# Substitutions in a minibinder against an NC10 cupin protein

An arginine on a loop of the target offered a positive charge right beside a leucine, placing a salt-bridge partner and a nonpolar surface together at one end of the binding site. The target was a cupin type-2 domain-containing protein from candidate division NC10, and its partner was a 65-residue minibinder.

Target sequence: MIIHTSAIEGYEPPLPRKGILKYLVDPEKTGAKSFVMGFTSIEPGTGTVLAQHPEEEAYYLLRGRARAMVGGEVKEVGPGTVIFIPSNARHQIDSLGPEPLEFVWTTSPQPKRLAPKENWKKIPPA

Starting binder: MELNNYDDLNDEDRAFMKEFIKTRFQFFLDDPDQADPEAVEALFEEYDFYPDDPELRELYERLRQ

In silico complex, binder last:
Amino acid sequence: MIIHTSAIEGYEPPLPRKGILKYLVDPEKTGAKSFVMGFTSIEPGTGTVLAQHPEEEAYYLLRGRARAMVGGEVKEVGPGTVIFIPSNARHQIDSLGPEPLEFVWTTSPQPKRLAPKENWKKIPPA
Amino acid sequence: MELNNYDDLNDEDRAFMKEFIKTRFQFFLDDPDQADPEAVEALFEEYDFYPDDPELRELYERLRQ
């Protein structure tokens, strides 16, 4: 499957994060069985909750500046940064601005279920 | 999994969360033109889950005014 991200439905996740989440590669859309890939945009002055999960995760930063924490390591980072999140490592990321923070991420193995997006505001494809 | 219960956090996690919340408060205090009301309300909701802290309380009071 070859698809431009503009054709993919987005979601507004619940607070504290303000922005957009798109599932790019997932079981429902692509039939993928081993991993999930997504795109996230986070408005300046907001960020994620502190999170921890058994799935390994990696980010690749596309745009903006971030303050990221992984397993006790804290750094301010920008575009071109790779962030690896080992299994069960605590992690959090904030958008520092002035531009939105944008990154692709992947998790493996697939979580038993994706985030409960059914109650999130949908952002139609362009 | 989200770590939403501050009573279950260790001291290191609490310190990191405090620094992240301080950064969000300072972002809005330093640049009022970036102060989207919805984002500020989100920060206030997050602040309400955090145990009372004099430094965070000062930032909250400054931004609320």

A script chose the substitutions, making each candidate from the running best. Every structure and outcome here was computed, with a model's assessment of the predicted interface deciding each comparison and nothing measured in an assay.

In the starting model, the binder's N-terminal loop ran along target Val49 to Gln52. Its first helix stretched from that arginine, target Arg90, across the strands carrying target Met69 and Asp94, while its second helix lay near target Lys18.

## Met1 to His and Phe28 to Tyr

Binder Met1 shared a backbone hydrogen bond with target Gln52, and Phe28, in the first helix, rested on target Gly45. Changing them to His and Tyr was predicted to be tolerated, and the starting design remained the running best. The model could not place this candidate reliably, so its contacts were unknown. Plausibly, little changed because His kept the backbone groups and Tyr kept the ring.

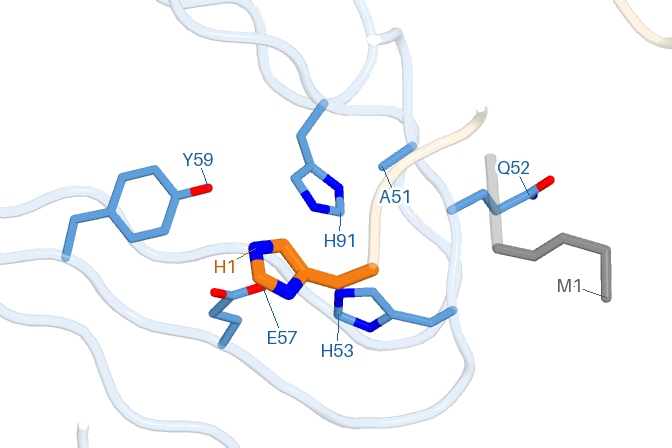
Met1 to His, overlaid on the earlier pose, with the old side chain gray, the new one orange and target residues including Ala51, Gln52 and His53 blue. Throughout, dashed lines are the polar contacts of just the one model drawn; the text goes by what most predictions agree on, which may be fewer bonds.

## Glu38 to Lys

Glu38, in the binder's second helix, formed a salt bridge with target Lys18, and Lys reversed its charge. Predicted affinity stayed about the same, and the substitution was not kept. Lys38 lost the bridge and only grazed target Leu15, which suggested that this ion pair contributed little, as is common when water competes for the charges.

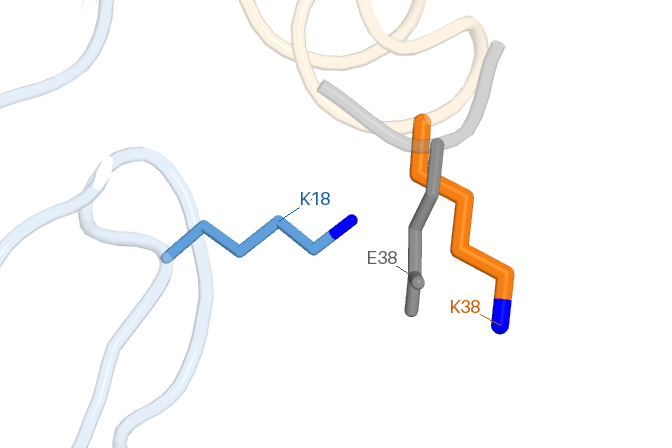
Glu38 to Lys beside target Lys18.

## Asp13 to Tyr and Ala42 to Arg

In the binder's first helix, Asp13 touched target Leu50 and paired with target Arg90; in the second, Ala42 sat against target Leu15 and Pro16. With Tyr and Arg in their places, the candidate underperformed in silico. No dependable pose emerged. Losing the salt bridge could have been responsible, as could crowding a long side chain into the space of a methyl group.

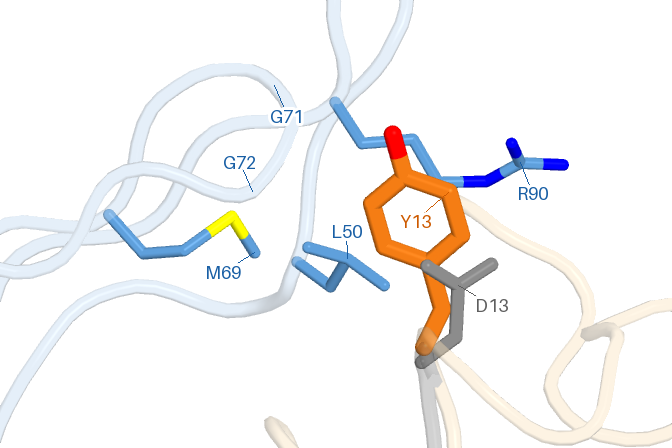
Asp13 to Tyr near target Leu50, Met69 and Arg90.

## Asp31 to Tyr

Asp31, in the loop after the binder's first helix, had no consistent contact with the target. With Tyr there, the candidate was predicted to bind better and became the running best.

Tyr31 found no steady partner either, although binder Met17 now reached target Gln92 and binder Arg24 reached target Gly45. An indirect effect on how the helix settled was possible, but the contacts at position 31 did not explain the gain.

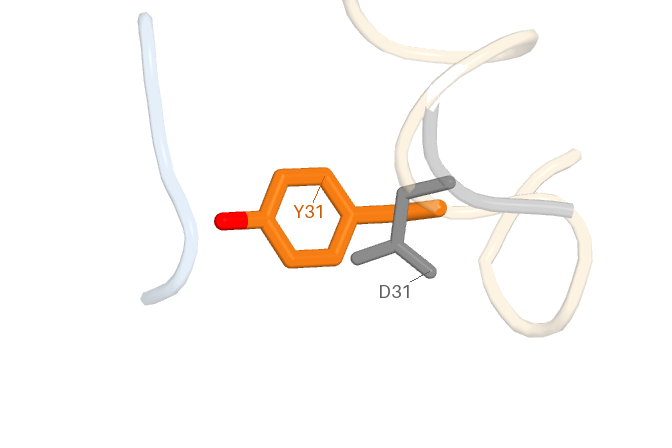
Asp31 to Tyr, with no target residue near enough to be drawn.

## Asp13 to Ala and Phe20 to Met

This candidate removed the acid facing target Arg90 and replaced binder Phe20, whose ring lay across target Arg67, Met69, Gln92 and Asp94. Predicted affinity decreased sharply. The new contacts could not be established, so the lost charge pair was only a likely contributor, and its effect could not be separated from that of the flexible Met.

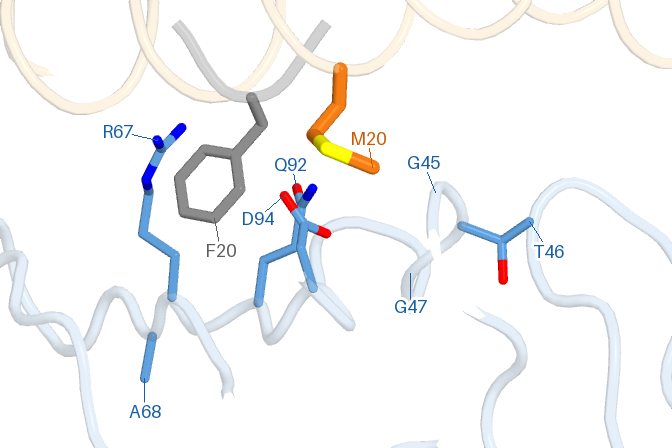
Phe20 to Met near target Arg67, Gln92 and Asp94.

## Met1 to Gln and Asp13 to Gln

Glutamine replaced both binder Met1, with its backbone bond to target Gln52, and binder Asp13, the partner of target Arg90. The calculation disfavored the pair and left the binder's placement uncertain. Gln can hydrogen bond but carries no charge, so the result hinted that polarity alone was insufficient at position 13.

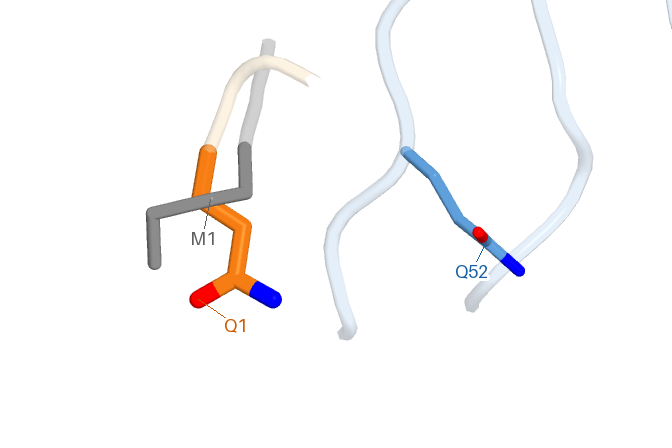
Met1 to Gln beside target Gln52.

## Phe16 to Leu, Phe20 to Met and Glu46 to Asp

Binder Phe16 covered target Met69, Gly72 and Val74, and Phe20 lay a helical turn away on the same strand surface. In the second helix, binder Glu46 touched target Pro16. Replacing both rings and shortening the acid was predicted to be damaging. There was no trustworthy pose to inspect, but thinner coverage of the nonpolar patch around target Met69 was a reasonable guess.

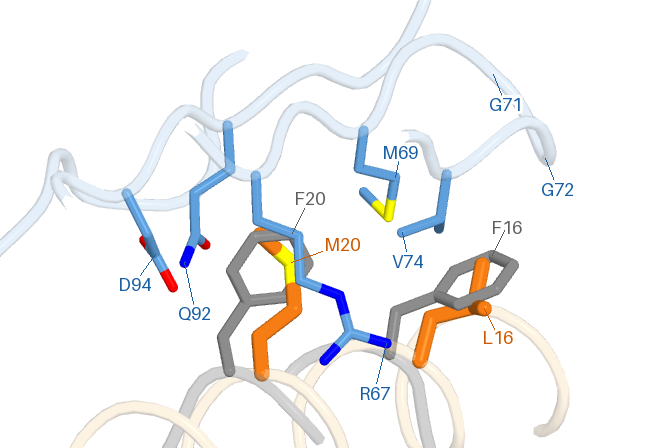
Phe16 to Leu and Phe20 to Met near target Arg67, Met69, Val74 and Gln92.

## Glu2 to Met, Glu19 to Gln and Phe27 to Trp

Binder Glu2 leaned on target Val49, Glu19 just brushed target Arg67, and Phe27 lay against target Pro44, Gly45 and Leu96. The candidate carrying Met, Gln and Trp was predicted to bind worse. Its geometry remained unresolved. The larger ring may have fitted poorly between the target's loops, or removing two acids may have weakened attraction to a site bearing several basic residues.

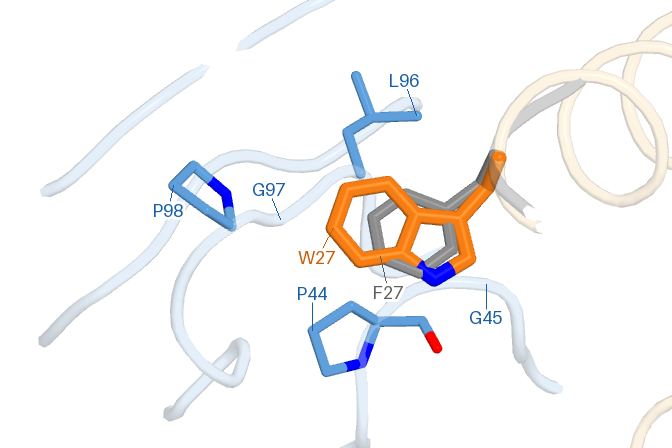
Phe27 to Trp among target Pro44, Gly45, Leu96 and Pro98.

## Glu2 to Lys and Arg24 to Asp

Both substitutions reversed a charge. Binder Glu2 touched target Val49, while Arg24, in the first helix, lay along target Gly45 and Gly47, hydrogen bonded to the backbone of target Thr48 and formed a salt bridge with target Asp94. The combination was strongly disfavored by the calculation. Although no reliable structure resulted, Asp24 would presumably have faced the target's acid with a like charge, and its side chain could not have donated the hydrogen bond.

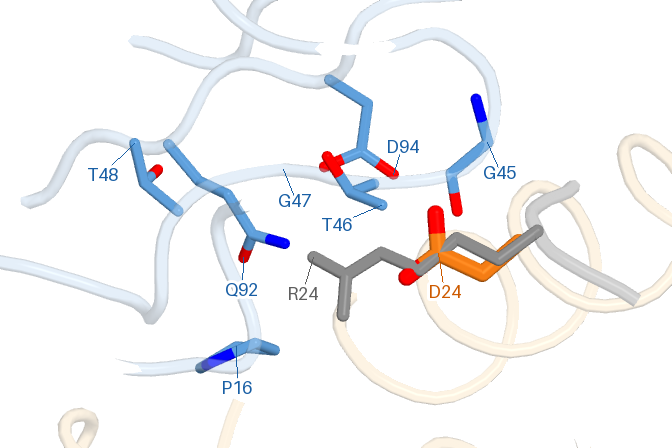
Arg24 to Asp, overlaid on the earlier pose, near target Gly45, Gly47, Thr48 and Asp94.

## Met1 to Gln and Phe20 to Glu

Gln again replaced binder Met1 beside target Gln52, this time with Glu replacing the ring that spanned target Arg67, Met69, Gln92 and Asp94. Predicted affinity decreased, and the model settled on no clear arrangement. An acid at position 20 may have been repelled by target Asp94 despite the nearby arginine.

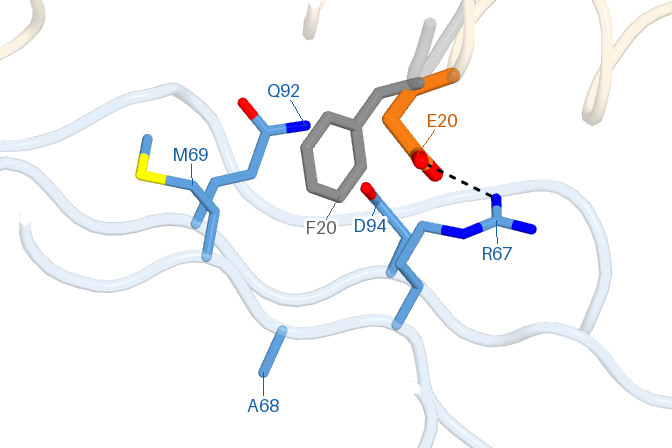
Phe20 to Glu near target Arg67, Met69 and Asp94.

## Asp13 to Glu, Phe20 to Val and Ala39 to Lys

Here the binder's acid facing target Arg90 grew longer, and its Phe20 ring over the target's strands gave way to Val. Lys replaced Ala39, a second-helix residue that scarcely reached target Lys18 and Thr46. This candidate outperformed the running best by a wide margin in silico, and all three substitutions were carried forward.

Glu13 kept the salt bridge and the contact with target Leu50 while adding target Met69. Val20 touched only target Asp94, and neighboring binder Phe16 gained target Arg67 and Ala68. Lys39 lay against target Lys18 and Thr46 and formed a new salt bridge with target Glu43. Longer reach and the added charge pair probably helped, though no single substitution could be credited. Position 20 evidently did not need a ring in this setting.

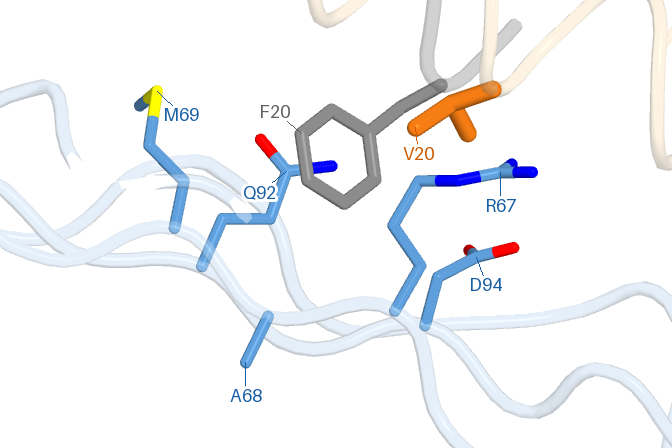
Phe20 to Val near target Arg67, Met69, Gln92 and Asp94.

## Phe27 to Gln and Glu38 to Gln

Binder Phe27 now rested on target Pro44, Gly97 and Pro98, and Glu38 still paired with target Lys18. Turning both into Gln was predicted to be severely damaging.

Gln27 touched target Leu96 and bonded to its backbone but left the prolines, while Gln38 held target Lys18 through a hydrogen bond. Because Lys had been tolerated at position 38 earlier, the ring was the likelier loss; aromatic faces stack well against proline.

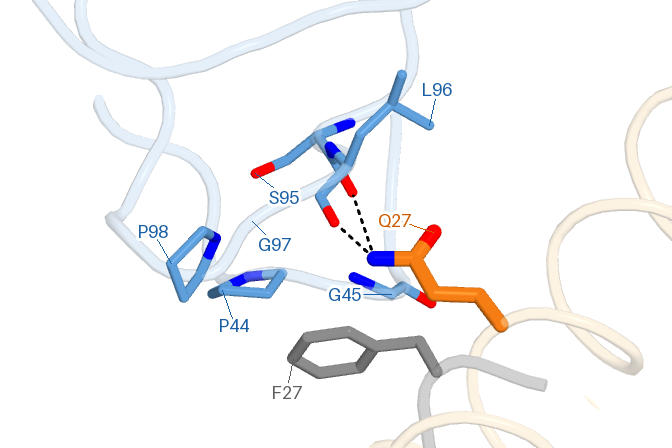
Phe27 to Gln among target Pro44, Leu96, Gly97 and Pro98.

## Leu3 to Val and Gln34 to Leu

Two binder loop residues changed together. Leu3 made a backbone hydrogen bond with target Leu50 and touched both it and target Arg90, while Gln34 bonded to the backbone of target Pro98. With Val and Leu, the candidate was predicted to bind far worse. No convincing pose was available, but the shorter, branched Val may have loosened the N-terminal loop, and a Leu side chain could not have supplied a hydrogen bond.

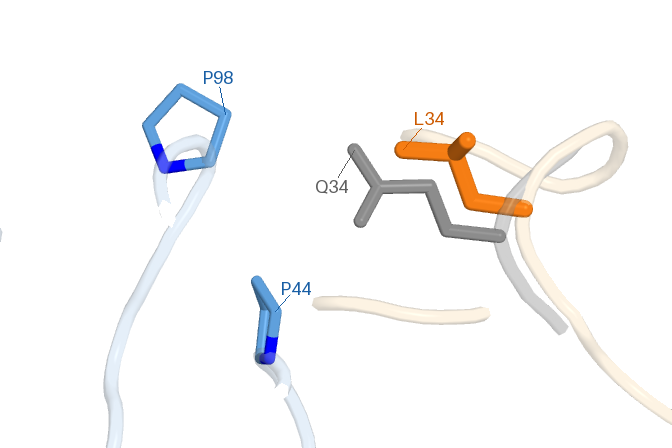
Gln34 to Leu, overlaid on the earlier pose, beside target Pro44 and Pro98.

## Asn4 to Ile and Thr23 to Tyr

Asn4, in the binder's N-terminal loop, touched target Val49, and Thr23, in the first helix, hydrogen bonded to target Arg67. Substituting Ile and Tyr was predicted to be advantageous, giving a new running best.

The loop shifted register. Ile4 took over Leu3's backbone bond to target Leu50 and nestled against target Leu50, Ala51 and Arg90, while binder Glu2 took over Met1's bond to target Gln52. Tyr23 reached target Leu96 and bonded to its backbone. Better nonpolar packing at either place could have accounted for the gain.

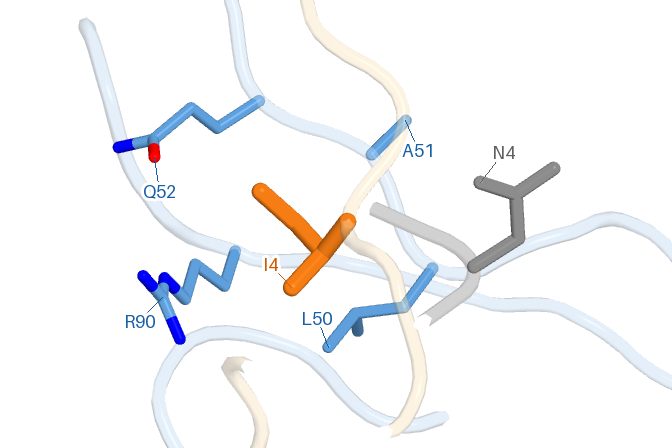
Asn4 to Ile, with the old binder overlaid on the new pose, near target Leu50, Ala51, Gln52 and Arg90.

## Glu2 to Lys, Tyr31 to Asp and Gln34 to Leu

Binder Glu2 held target Gln52 through its backbone, Tyr31 had by now come to rest on target Pro98, and Gln34 touched target Pro44 and bonded to the backbone of target Pro98. Changing them to Lys, Asp and Leu lowered predicted affinity.

Lys2 preserved the backbone bond, but neither Asp31 nor Leu34 kept a steady contact. The loss therefore seemed to lie around the target's prolines, in keeping with the earlier preference for Tyr over Asp at position 31.

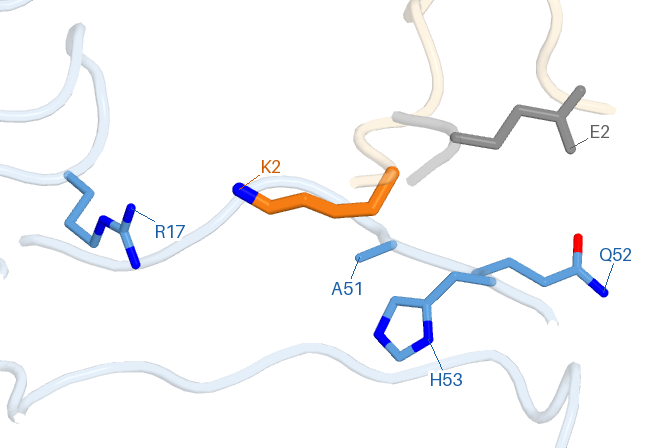
Glu2 to Lys near target Arg17, Ala51, Gln52 and His53.

## Leu9 to Met and Met17 to Asn

Binder Leu9, in the loop before the first helix, only skimmed target Leu50, and Met17, within that helix, made similarly faint contact with target Gln92. The calculation favored Met and Asn, and this candidate became the running best.

Met9 settled against target Leu50, and Asn17 hydrogen bonded to target Gln92. Binder Arg24 and Lys39 gained bonds to the target's backbone, though Tyr23 lost its own. Matching nonpolar with nonpolar and amide with amide likely made two marginal contacts useful, but their shares were not separated.

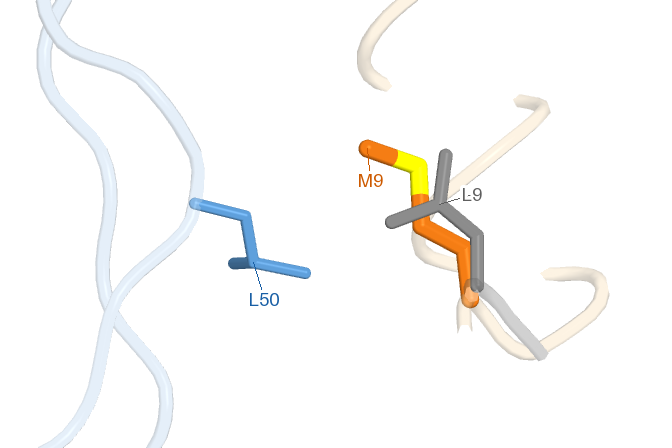
Leu9 to Met beside target Leu50.

## Asp8 to Trp and Arg24 to Tyr

Binder Asp8, a loop residue, hydrogen bonded through its backbone to target Arg90. Binder Arg24 lay along target Gly45 and Thr46, bonding to the glycine's backbone and pairing with target Asp94. With Trp and Tyr in their places, the candidate underperformed badly in silico. Its contacts could not be assigned with confidence, but loss of the arginine's charge pair was a plausible cause, as it had been with Asp at position 24.

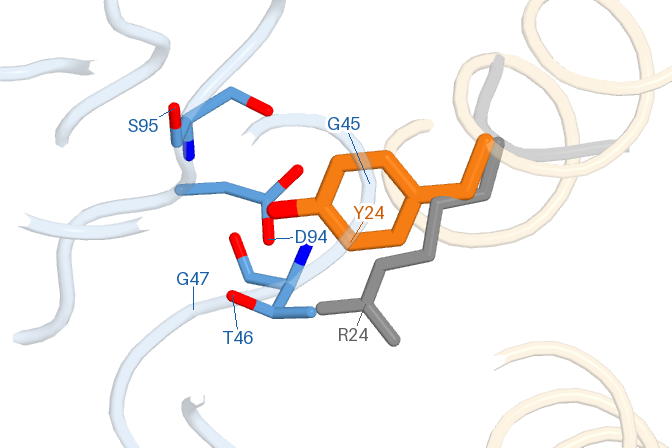
Arg24 to Tyr, overlaid on the earlier pose, near target Gly45, Thr46 and Asp94.

## The resulting design and what the predictions favored

The best design overall combined Asn4 to Ile, Leu9 to Met, Asp13 to Glu, Met17 to Asn, Phe20 to Val, Thr23 to Tyr, Asp31 to Tyr and Ala39 to Lys. It was predicted to bind far better than the start, and its interface was modelled with confidence.

Final binder: MELINYDDMNDEERAFNKEVIKYRFQFFLDYPDQADPEKVEALFEEYDFYPDDPELRELYERLRQ

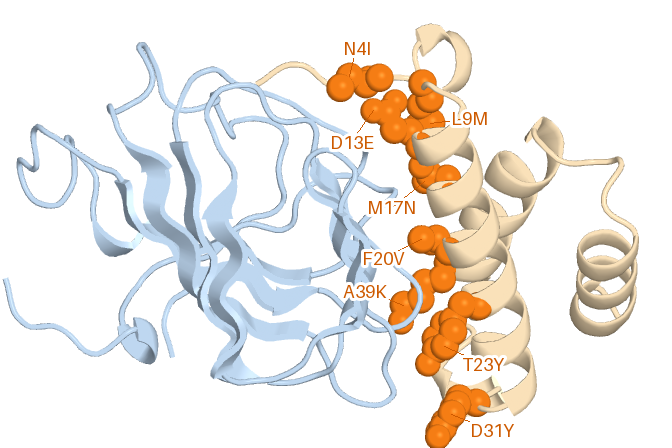
The whole final complex, with the target pale blue, the binder pale orange and the side chains that differ from the start as orange spheres.

Most substitutions came in groups, so the preferences of single positions were largely inferred. The predictions favored a binder that answered the target's charges, with an acid at position 13 for target Arg90, Arg at 24 for target Asp94 and the adjacent glycine-rich loop, and Lys at 39 for target Glu43. The bridge from position 38 to target Lys18 appeared dispensable.

Around those charges, they favored aromatic rings at binder position 16 over target Met69 and Val74, and at 23, 27 and 31 along the surface formed by target Pro44, Leu96 and Pro98. Nonpolar side chains at 4 and 9 suited target Leu50, with the binder's N-terminal backbone paired alongside. Amides at 17 and 34 supplied hydrogen bonds to target Gln92 and the backbone of target Pro98, and a compact Val sufficed at 20.

On these predictions, the binder changes to avoid were neutral residues at 13, Met or Glu at 20, Asp or Tyr at 24, Gln or Trp at 27, and Leu at 34, each of which appeared only in disfavored combinations.